# Tuning a minibinder against acyl-CoA thioesterase I

The target is acyl-CoA thioesterase I from Pseudoalteromonas.

Target sequence: MIRITLLMFMVTCLYGCGGNNTVQISPYANIVAFGDSLTQGVGVDKPNSYPTKLASELGIEVINSGISGQTSSQGLARLNTVLTTHMPSLIIICYGGNDVLQNKSKTQLEANLRQMIIRSKQHGAQVMLVAVPQFGLLLSPMPVYKKLADEYDLVLIEDTLPDLLGDASKKSDRVHLNAQGYALLASEIARHIEITN

Starting binder: EYALPDGNAGDVAAFIARARQRQYDWFYGLFPDYLDGRRRDRGDDDDEDDDERDFRRFERNLERAIDRAEREYLRELRRRR

Predicted starting complex, target first:
Amino acid sequence: MIRITLLMFMVTCLYGCGGNNTVQISPYANIVAFGDSLTQGVGVDKPNSYPTKLASELGIEVINSGISGQTSSQGLARLNTVLTTHMPSLIIICYGGNDVLQNKSKTQLEANLRQMIIRSKQHGAQVMLVAVPQFGLLLSPMPVYKKLADEYDLVLIEDTLPDLLGDASKKSDRVHLNAQGYALLASEIARHIEITN
Amino acid sequence: EYALPDGNAGDVAAFIARARQRQYDWFYGLFPDYLDGRRRDRGDDDDEDDDERDFRRFERNLERAIDRAEREYLRELRRRR
């Protein structure tokens, strides 16, 4: 009787406390969008970038910390300054495209992303990953993002960028999103954020 | 829209051509972003020769990746026959 009750409690807790597809934040939190040209919003004006669309959709400040052309190594080098300057409750990491372009080591990309996760958590931020595609016949997400999201129990936006970058109607040029593309990215991210009092 | 075709040889060839074009479009958009970052770090004096060298090096990397992916796709199609 007592052992069966304890087993049922353990199973119920695992189902009720397991797997999390959302990040929970305060309505007074701030968010840092951390990445490259797709975070900066190349191809549109600033109001049409995904961080601005996300801020409008959530009613929460989103700081655009996107810098065009950056590899994950360059992002890691500036991360501590971004964290101490903004003290975010959530950091959204979108890096890897320039690593792929330049044929940087996938081992180095993984190591850099892992350090971004660790340092962000050490500064009290929750972390969300946005997957970037690799070269191939399909714009498939790189496996590293799912590996790290599983390892650190993170919310991962796995397919949205690969899907949008493969859809000409969502792009302002051959690779950068248009206003609709950035809005769809922001909307998908927002669906994974719960605002709790 | 990421679904692979089940069609005849013409459908497969058209799919490969479109897939290769999407990868080149991805590359061509990323390369200007790379140049912007490099100018930010180093300035303009060496850019044109370095630009062309880097472009060719990165393009060869892309072509190797696409060619590998195409070979794997065609191998998978033969296995399903």

The structures and binding effects described here are all computed; none has been measured.

## 1. What does E1Q+Q23A+W26Y+L62F do?

Prediction: Computed affinity falls sharply, and the variant cannot be placed reliably on the target. In the starting binder's first helix, Gln23 hydrogen-bonds to the backbone of target Gly136, while Trp26 lies against target Val132, Pro133, Phe135, Leu165 and Val175. Shrinking both may loosen the fit, but no single swap can be blamed.

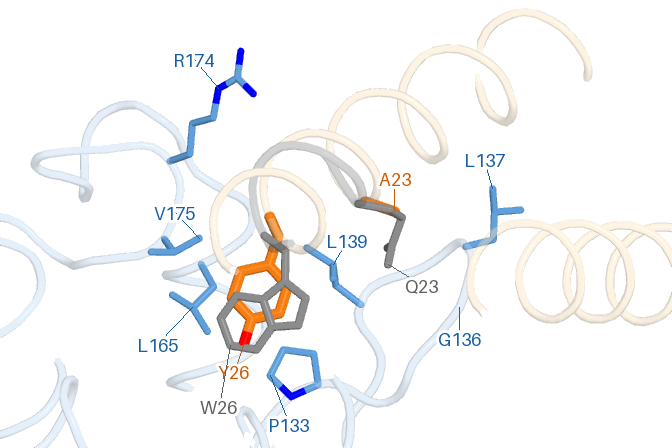
W26Y+Q23A near target Pro133, Gly136 and Leu165, with old side chains gray, new ones orange and target residues blue. The close-ups each come from a single predicted structure, whose polar contacts are dashed; the text follows the consensus of the predictions, so the two can differ.

## 2. How does F15W+R22A+L62F+E70R fare?

Prediction: This set is expected to reduce affinity. In the incumbent, the best design so far, Phe15 meets target Leu137 and Leu138, Arg22 meets target Gly166, and Leu62 meets target Phe135. The variant has no trustworthy pose, so its contacts cannot explain the drop.

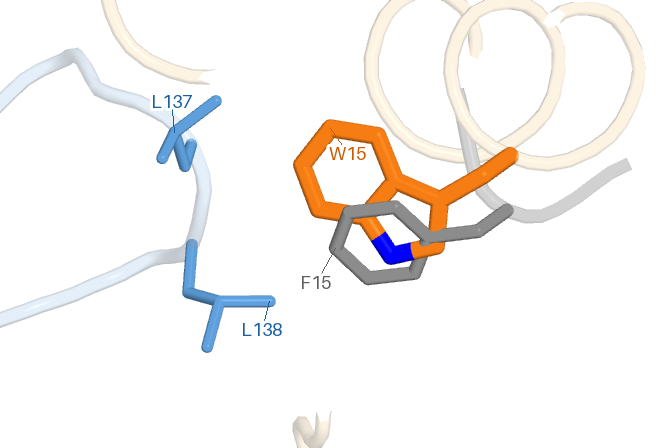
F15W beside target Leu137 and Leu138.

## 3. What about F15M alone?

Prediction: Predicted binding is greatly reduced, again with an uncertain pose. A flexible methionine may cover target Leu137 and Leu138 less well than the flat ring of binder Phe15. The starting design remains the incumbent.

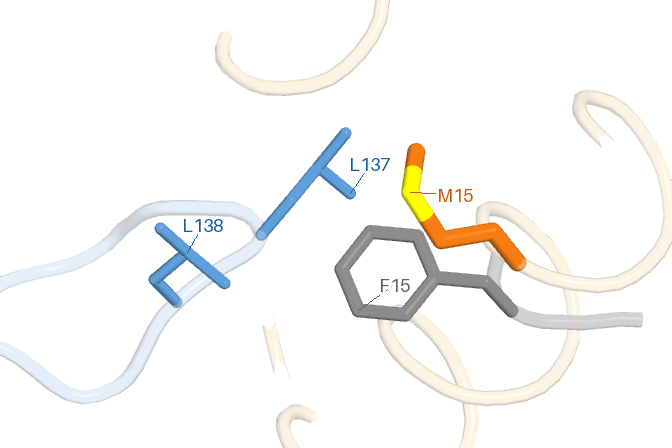
F15M beside target Leu137 and Leu138.

## 4. What happens with N61H+A69S?

Prediction: Predicted affinity rises, and both second-helix swaps are kept. Binder Asn61 simply rests against target Asn103; His61 hydrogen-bonds to it and to the target's Val100 backbone, and also reaches Phe135. Binder Ser69 keeps alanine's contacts with target Gly136 and Leu137 and adds a hydrogen bond to the Leu137 backbone. Pairing with exposed backbone probably helps, though the two contributions cannot be separated.

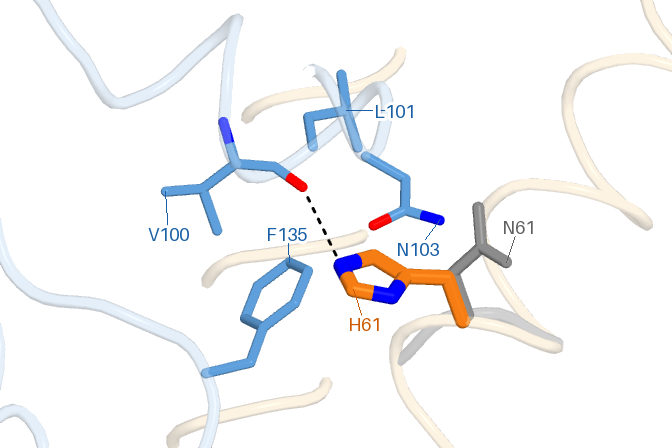
N61H among target Val100, Leu101, Asn103 and Phe135.

## 5. What does L30M change?

Prediction: Modelled binding is essentially unchanged, so binder Leu30 stays. Both side chains touch target Gly97 and Leu101, and methionine trades target Val175 for Phe135. This looks like an even exchange of hydrophobic contacts.

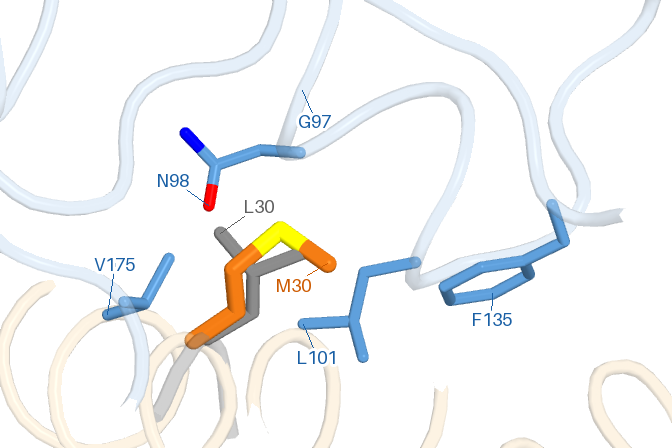
L30M among target Gly97, Leu101, Phe135 and Val175.

## 6. Where does A3P+A19S+P32H+L62F lead?

Prediction: The combination is expected to enhance affinity, and all four swaps join the incumbent. Binder Ser19 and Phe62 keep their predecessors' target partners, Leu137 and Phe135 respectively, while positions 3 and 32 make no lasting contact before or after. Elsewhere, binder Gln23 gains target Leu139, Trp26 shifts toward target Leu38, and Leu4 loses target Leu138. Ring-to-ring packing at 62 or removing a proline from the first helix could help, but neither is isolated.

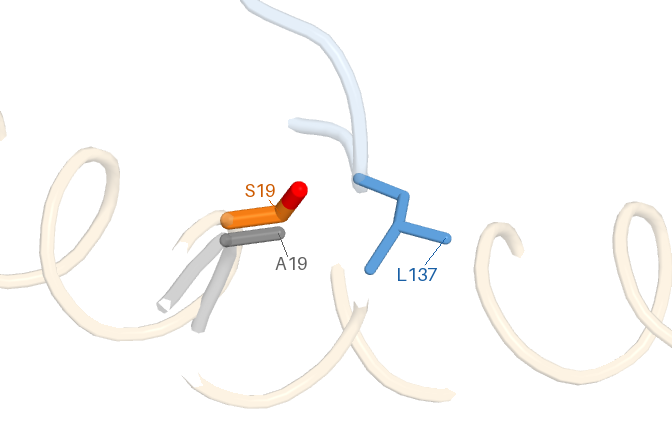
A19S beside target Leu137.

## 7. How does A65V fare?

Prediction: Predicted affinity holds level, and the swap is dropped. Binder Ala65 only grazes the target, whereas valine sits against target Phe135. However, binder His61 loses its contact with that ring and its bond to target Val100, which may cancel the gain.

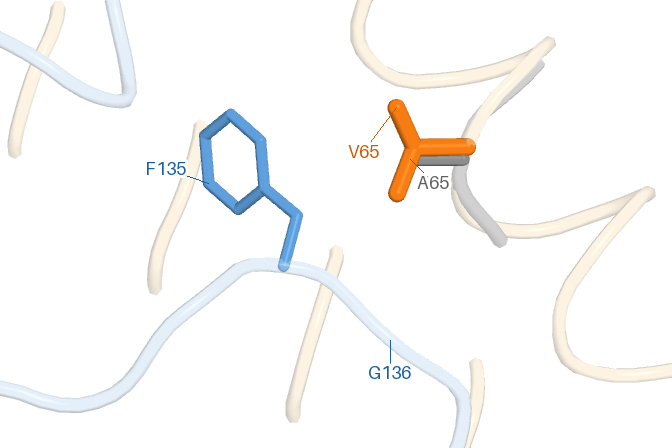
A65V beside target Phe135 and Gly136.

## 8. What does D33G do?

Prediction: Predicted binding is improved, and glycine is carried forward. Binder Asp33 hydrogen-bonds to target Ser37, Ser68 and His176, while Gly33 hardly reaches the surface. Its neighbour His32 now leans on target His176 and hydrogen-bonds to it. Removing aspartate may make room for that pairing, or spare the cost of partly burying a charge.

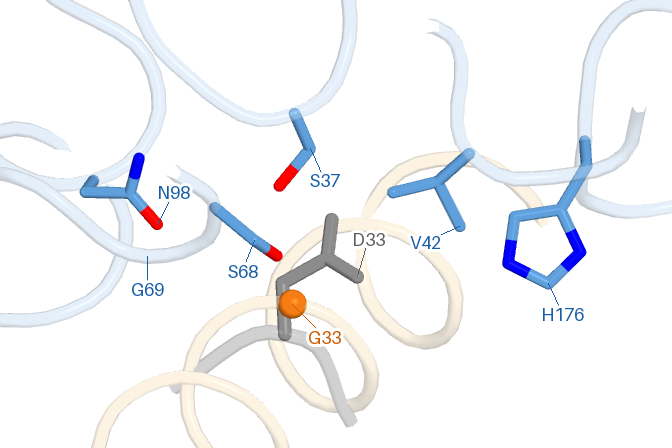
D33G near target Ser37, Ser68, Gly69 and His176.

## 9. What about A9P?

Prediction: Computed affinity stays about the same, as does the incumbent. Neither residue at binder position 9, early in the first helix, steadily touches the target. A new contact between binder Ile66 and target Phe135 brings no evident benefit.

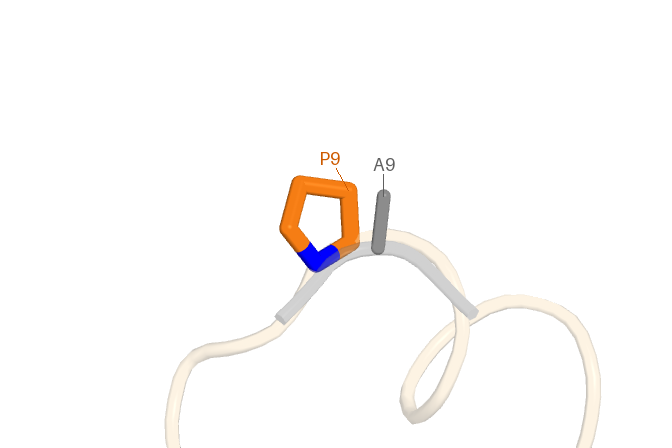
A9P, with no target residue close enough to draw.

## 10. What happens with D36I+F58M?

Prediction: Modelled binding is comparable, and neither swap is kept. Binder Ile36 retains aspartate's contact with target Ser68 and adds Val42. Binder Met58 covers target Leu101 and Gln102 as phenylalanine does, suggesting that a ring may be optional there.

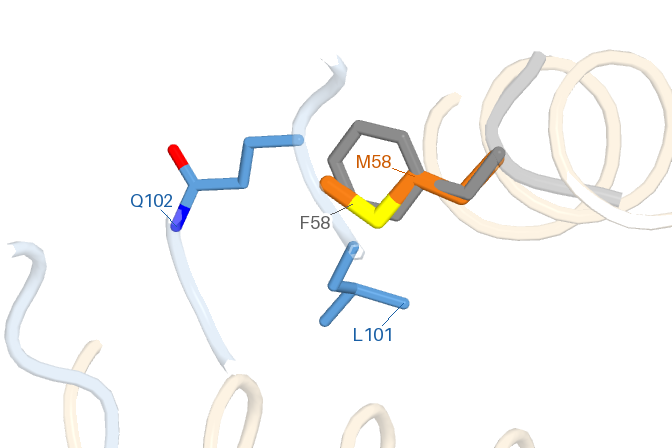
F58M beside target Leu101 and Gln102.

## 11. How does Y34W+F58L fare?

Prediction: Predicted affinity falls. Binder Tyr34 touches target Leu101 and Gln102, but Trp34 holds only Leu101. Binder Leu58 keeps both partners with a smaller side chain than phenylalanine. Either swap could spoil the fit around this target helix.

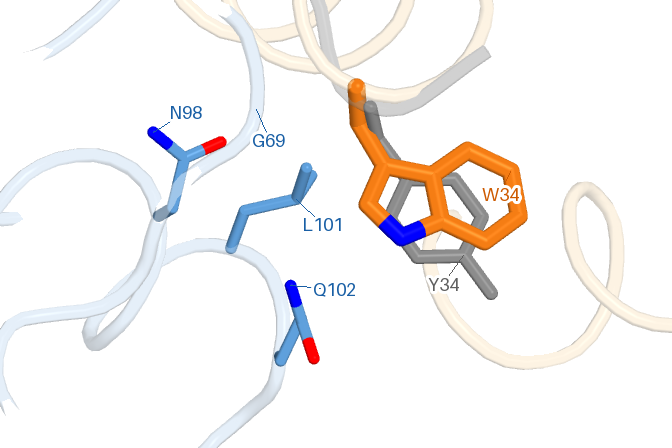
Y34W near target Asn98, Leu101 and Gln102.

## 12. What does D36I do alone?

Prediction: No real change in affinity is expected, and binder Asp36 stays. Isoleucine again adds target Val42 to the Ser68 contact, but the extra hydrophobic surface seems to count for little.

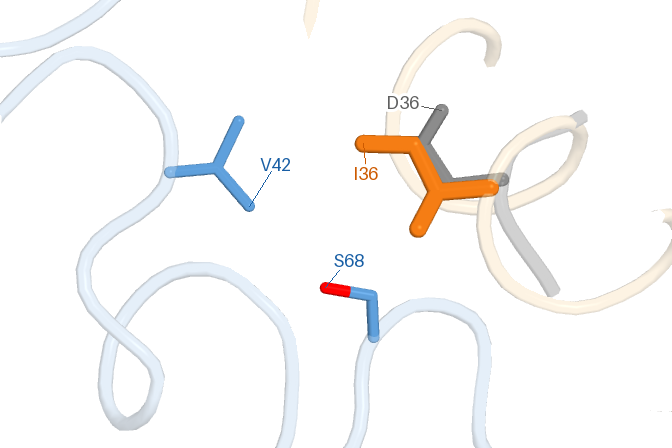
D36I beside target Val42 and Ser68.

## 13. Where does Q23H+L30Y+R40Q+F62Y lead?

Prediction: Predicted affinity drops steeply. Binder His23 lacks glutamine's bond to the target's Gln134 backbone, Gln40 lacks arginine's bond to the target's Ser68 backbone, and His32 leaves target His176. Binder Tyr62 still meets target Phe135. Binder Tyr30 reaches farther than leucine and hydrogen-bonds to target Asp36, but its bulk may disturb neighbouring contacts. The blame cannot be divided among the swaps.

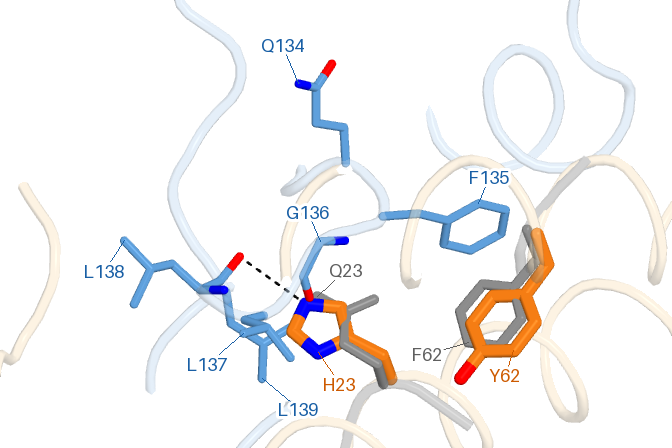
Q23H+F62Y along the target stretch from Gln134 to Leu139.

## 14. What about R20Y+F31P?

Prediction: The pair is expected to reduce affinity greatly, and no dependable pose emerges. Binder Arg20 and Phe31 only brush target Leu137 and Leu101, respectively, so their contacts explain little. Proline lacks the backbone hydrogen that helices rely on, and may distort this stretch.

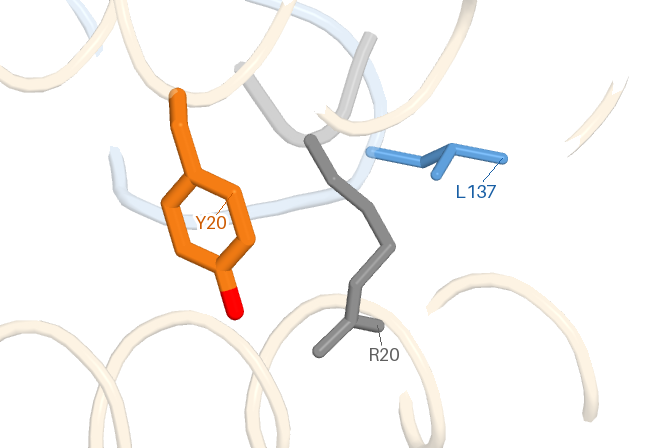
R20Y near target Leu137, with the variant laid onto the earlier design's pose.

## 15. What does S19Y+G29M+L30Y+F62I change?

Prediction: Modelled binding is much reduced. Binder Tyr19 and Ile62 keep the old partners, Met29 extends onto target Leu38, Leu165 and Val175, and Tyr30 trades target Phe135 for Asn98. Meanwhile, binder Gln23 loses bonds to target Gln134 and Leu138, and His32 loses its bond to target His176. Added bulk may displace the helix. L30Y also appears in step 13, making it a suspect, though it is never tested alone.

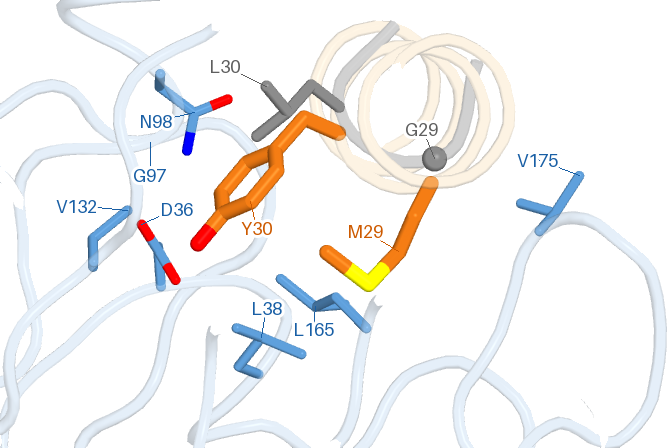
L30Y+G29M among target Leu38, Gly97, Asn98, Leu165 and Val175.

## 16. How does Y34R fare?

Prediction: Computed affinity falls. Like tryptophan, binder Arg34 keeps target Leu101 but loses Gln102, and binder His32 also parts from target His176. Tyrosine seems better shaped than either replacement to span the leucine and glutamine.

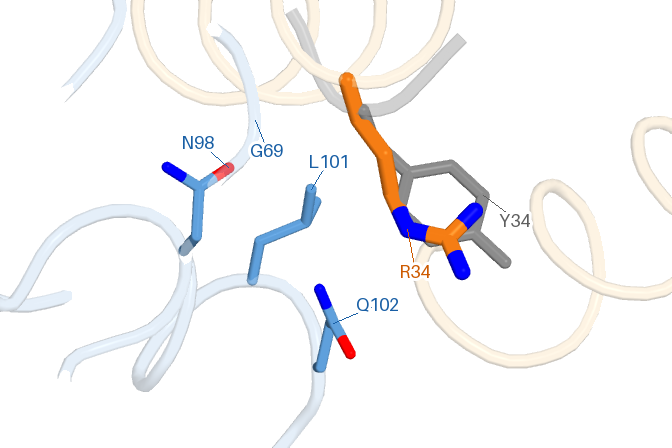
Y34R near target Asn98, Leu101 and Gln102.

## 17. What happens with Q23A+I66M?

Prediction: Predicted binding is about unchanged, and the incumbent stands. Binder Ala23 gives up glutamine's bonds to the target backbone at Gln134, Gly136 and Leu138, and His32 loses its bond to target His176. Binder Met66 extends isoleucine's contact with target Gly136 to Phe135 and Leu137, while binder Ser19 gains a bond to the Leu137 backbone. These gains may offset the losses.

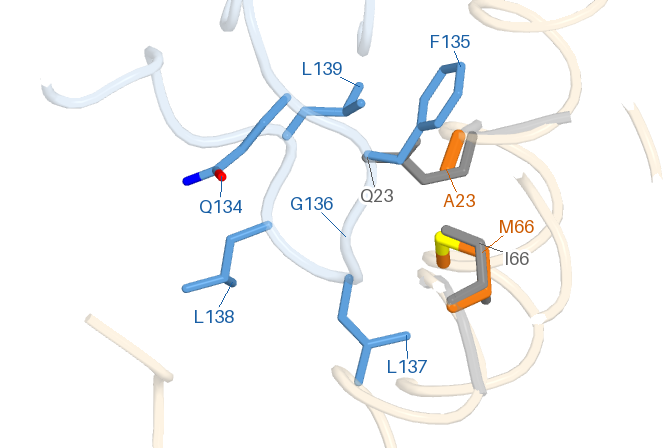
Q23A+I66M along the target stretch from Gln134 to Leu139.

## What this target wants from a binder

The best design comes from step 8 and carries A3P+A19S+P32H+D33G+N61H+L62F+A69S. Its predicted binding is far better than the starting design's, and its interface is modelled with confidence.

Final binder: EYPLPDGNAGDVAAFIARSRQRQYDWFYGLFHGYLDGRRRDRGDDDDEDDDERDFRRFERHFERAIDRSEREYLRELRRRR

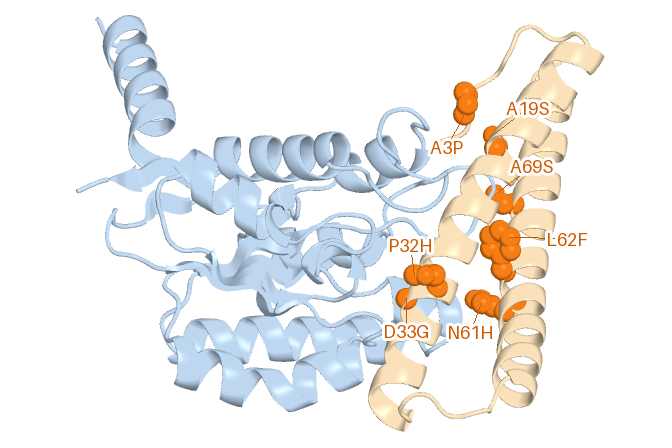
The whole final complex, with the target pale blue, the binder pale orange and side chains that differ from the start as orange spheres.

The predictions favor hydrophobic cover for the target loop from Val132 to Leu139, supplied by binder Phe15, Trp26, Phe27, Phe62 and Tyr73. Around target Leu101 and Gln102, they favor tyrosine at binder position 34 and nonpolar side chains at 30 and 58, where methionine appears tolerable.

Polar binder residues complete the fit by hydrogen-bonding to the target backbone: Arg22, Gln23, Arg40, His61 and Ser69. Of these, Gln23 can give way to alanine when Met66 accompanies it. Near target His176, the predictions favor glycine over aspartate at binder position 33, next to His32.

They disfavor methionine at 15 and arginine at 34. Combined swaps also counsel caution with tryptophan at 15 or 34, tyrosine at 26 or 30, and proline at 31. Extra contact alone, as at binder positions 36 and 65, is not enough to raise predicted affinity.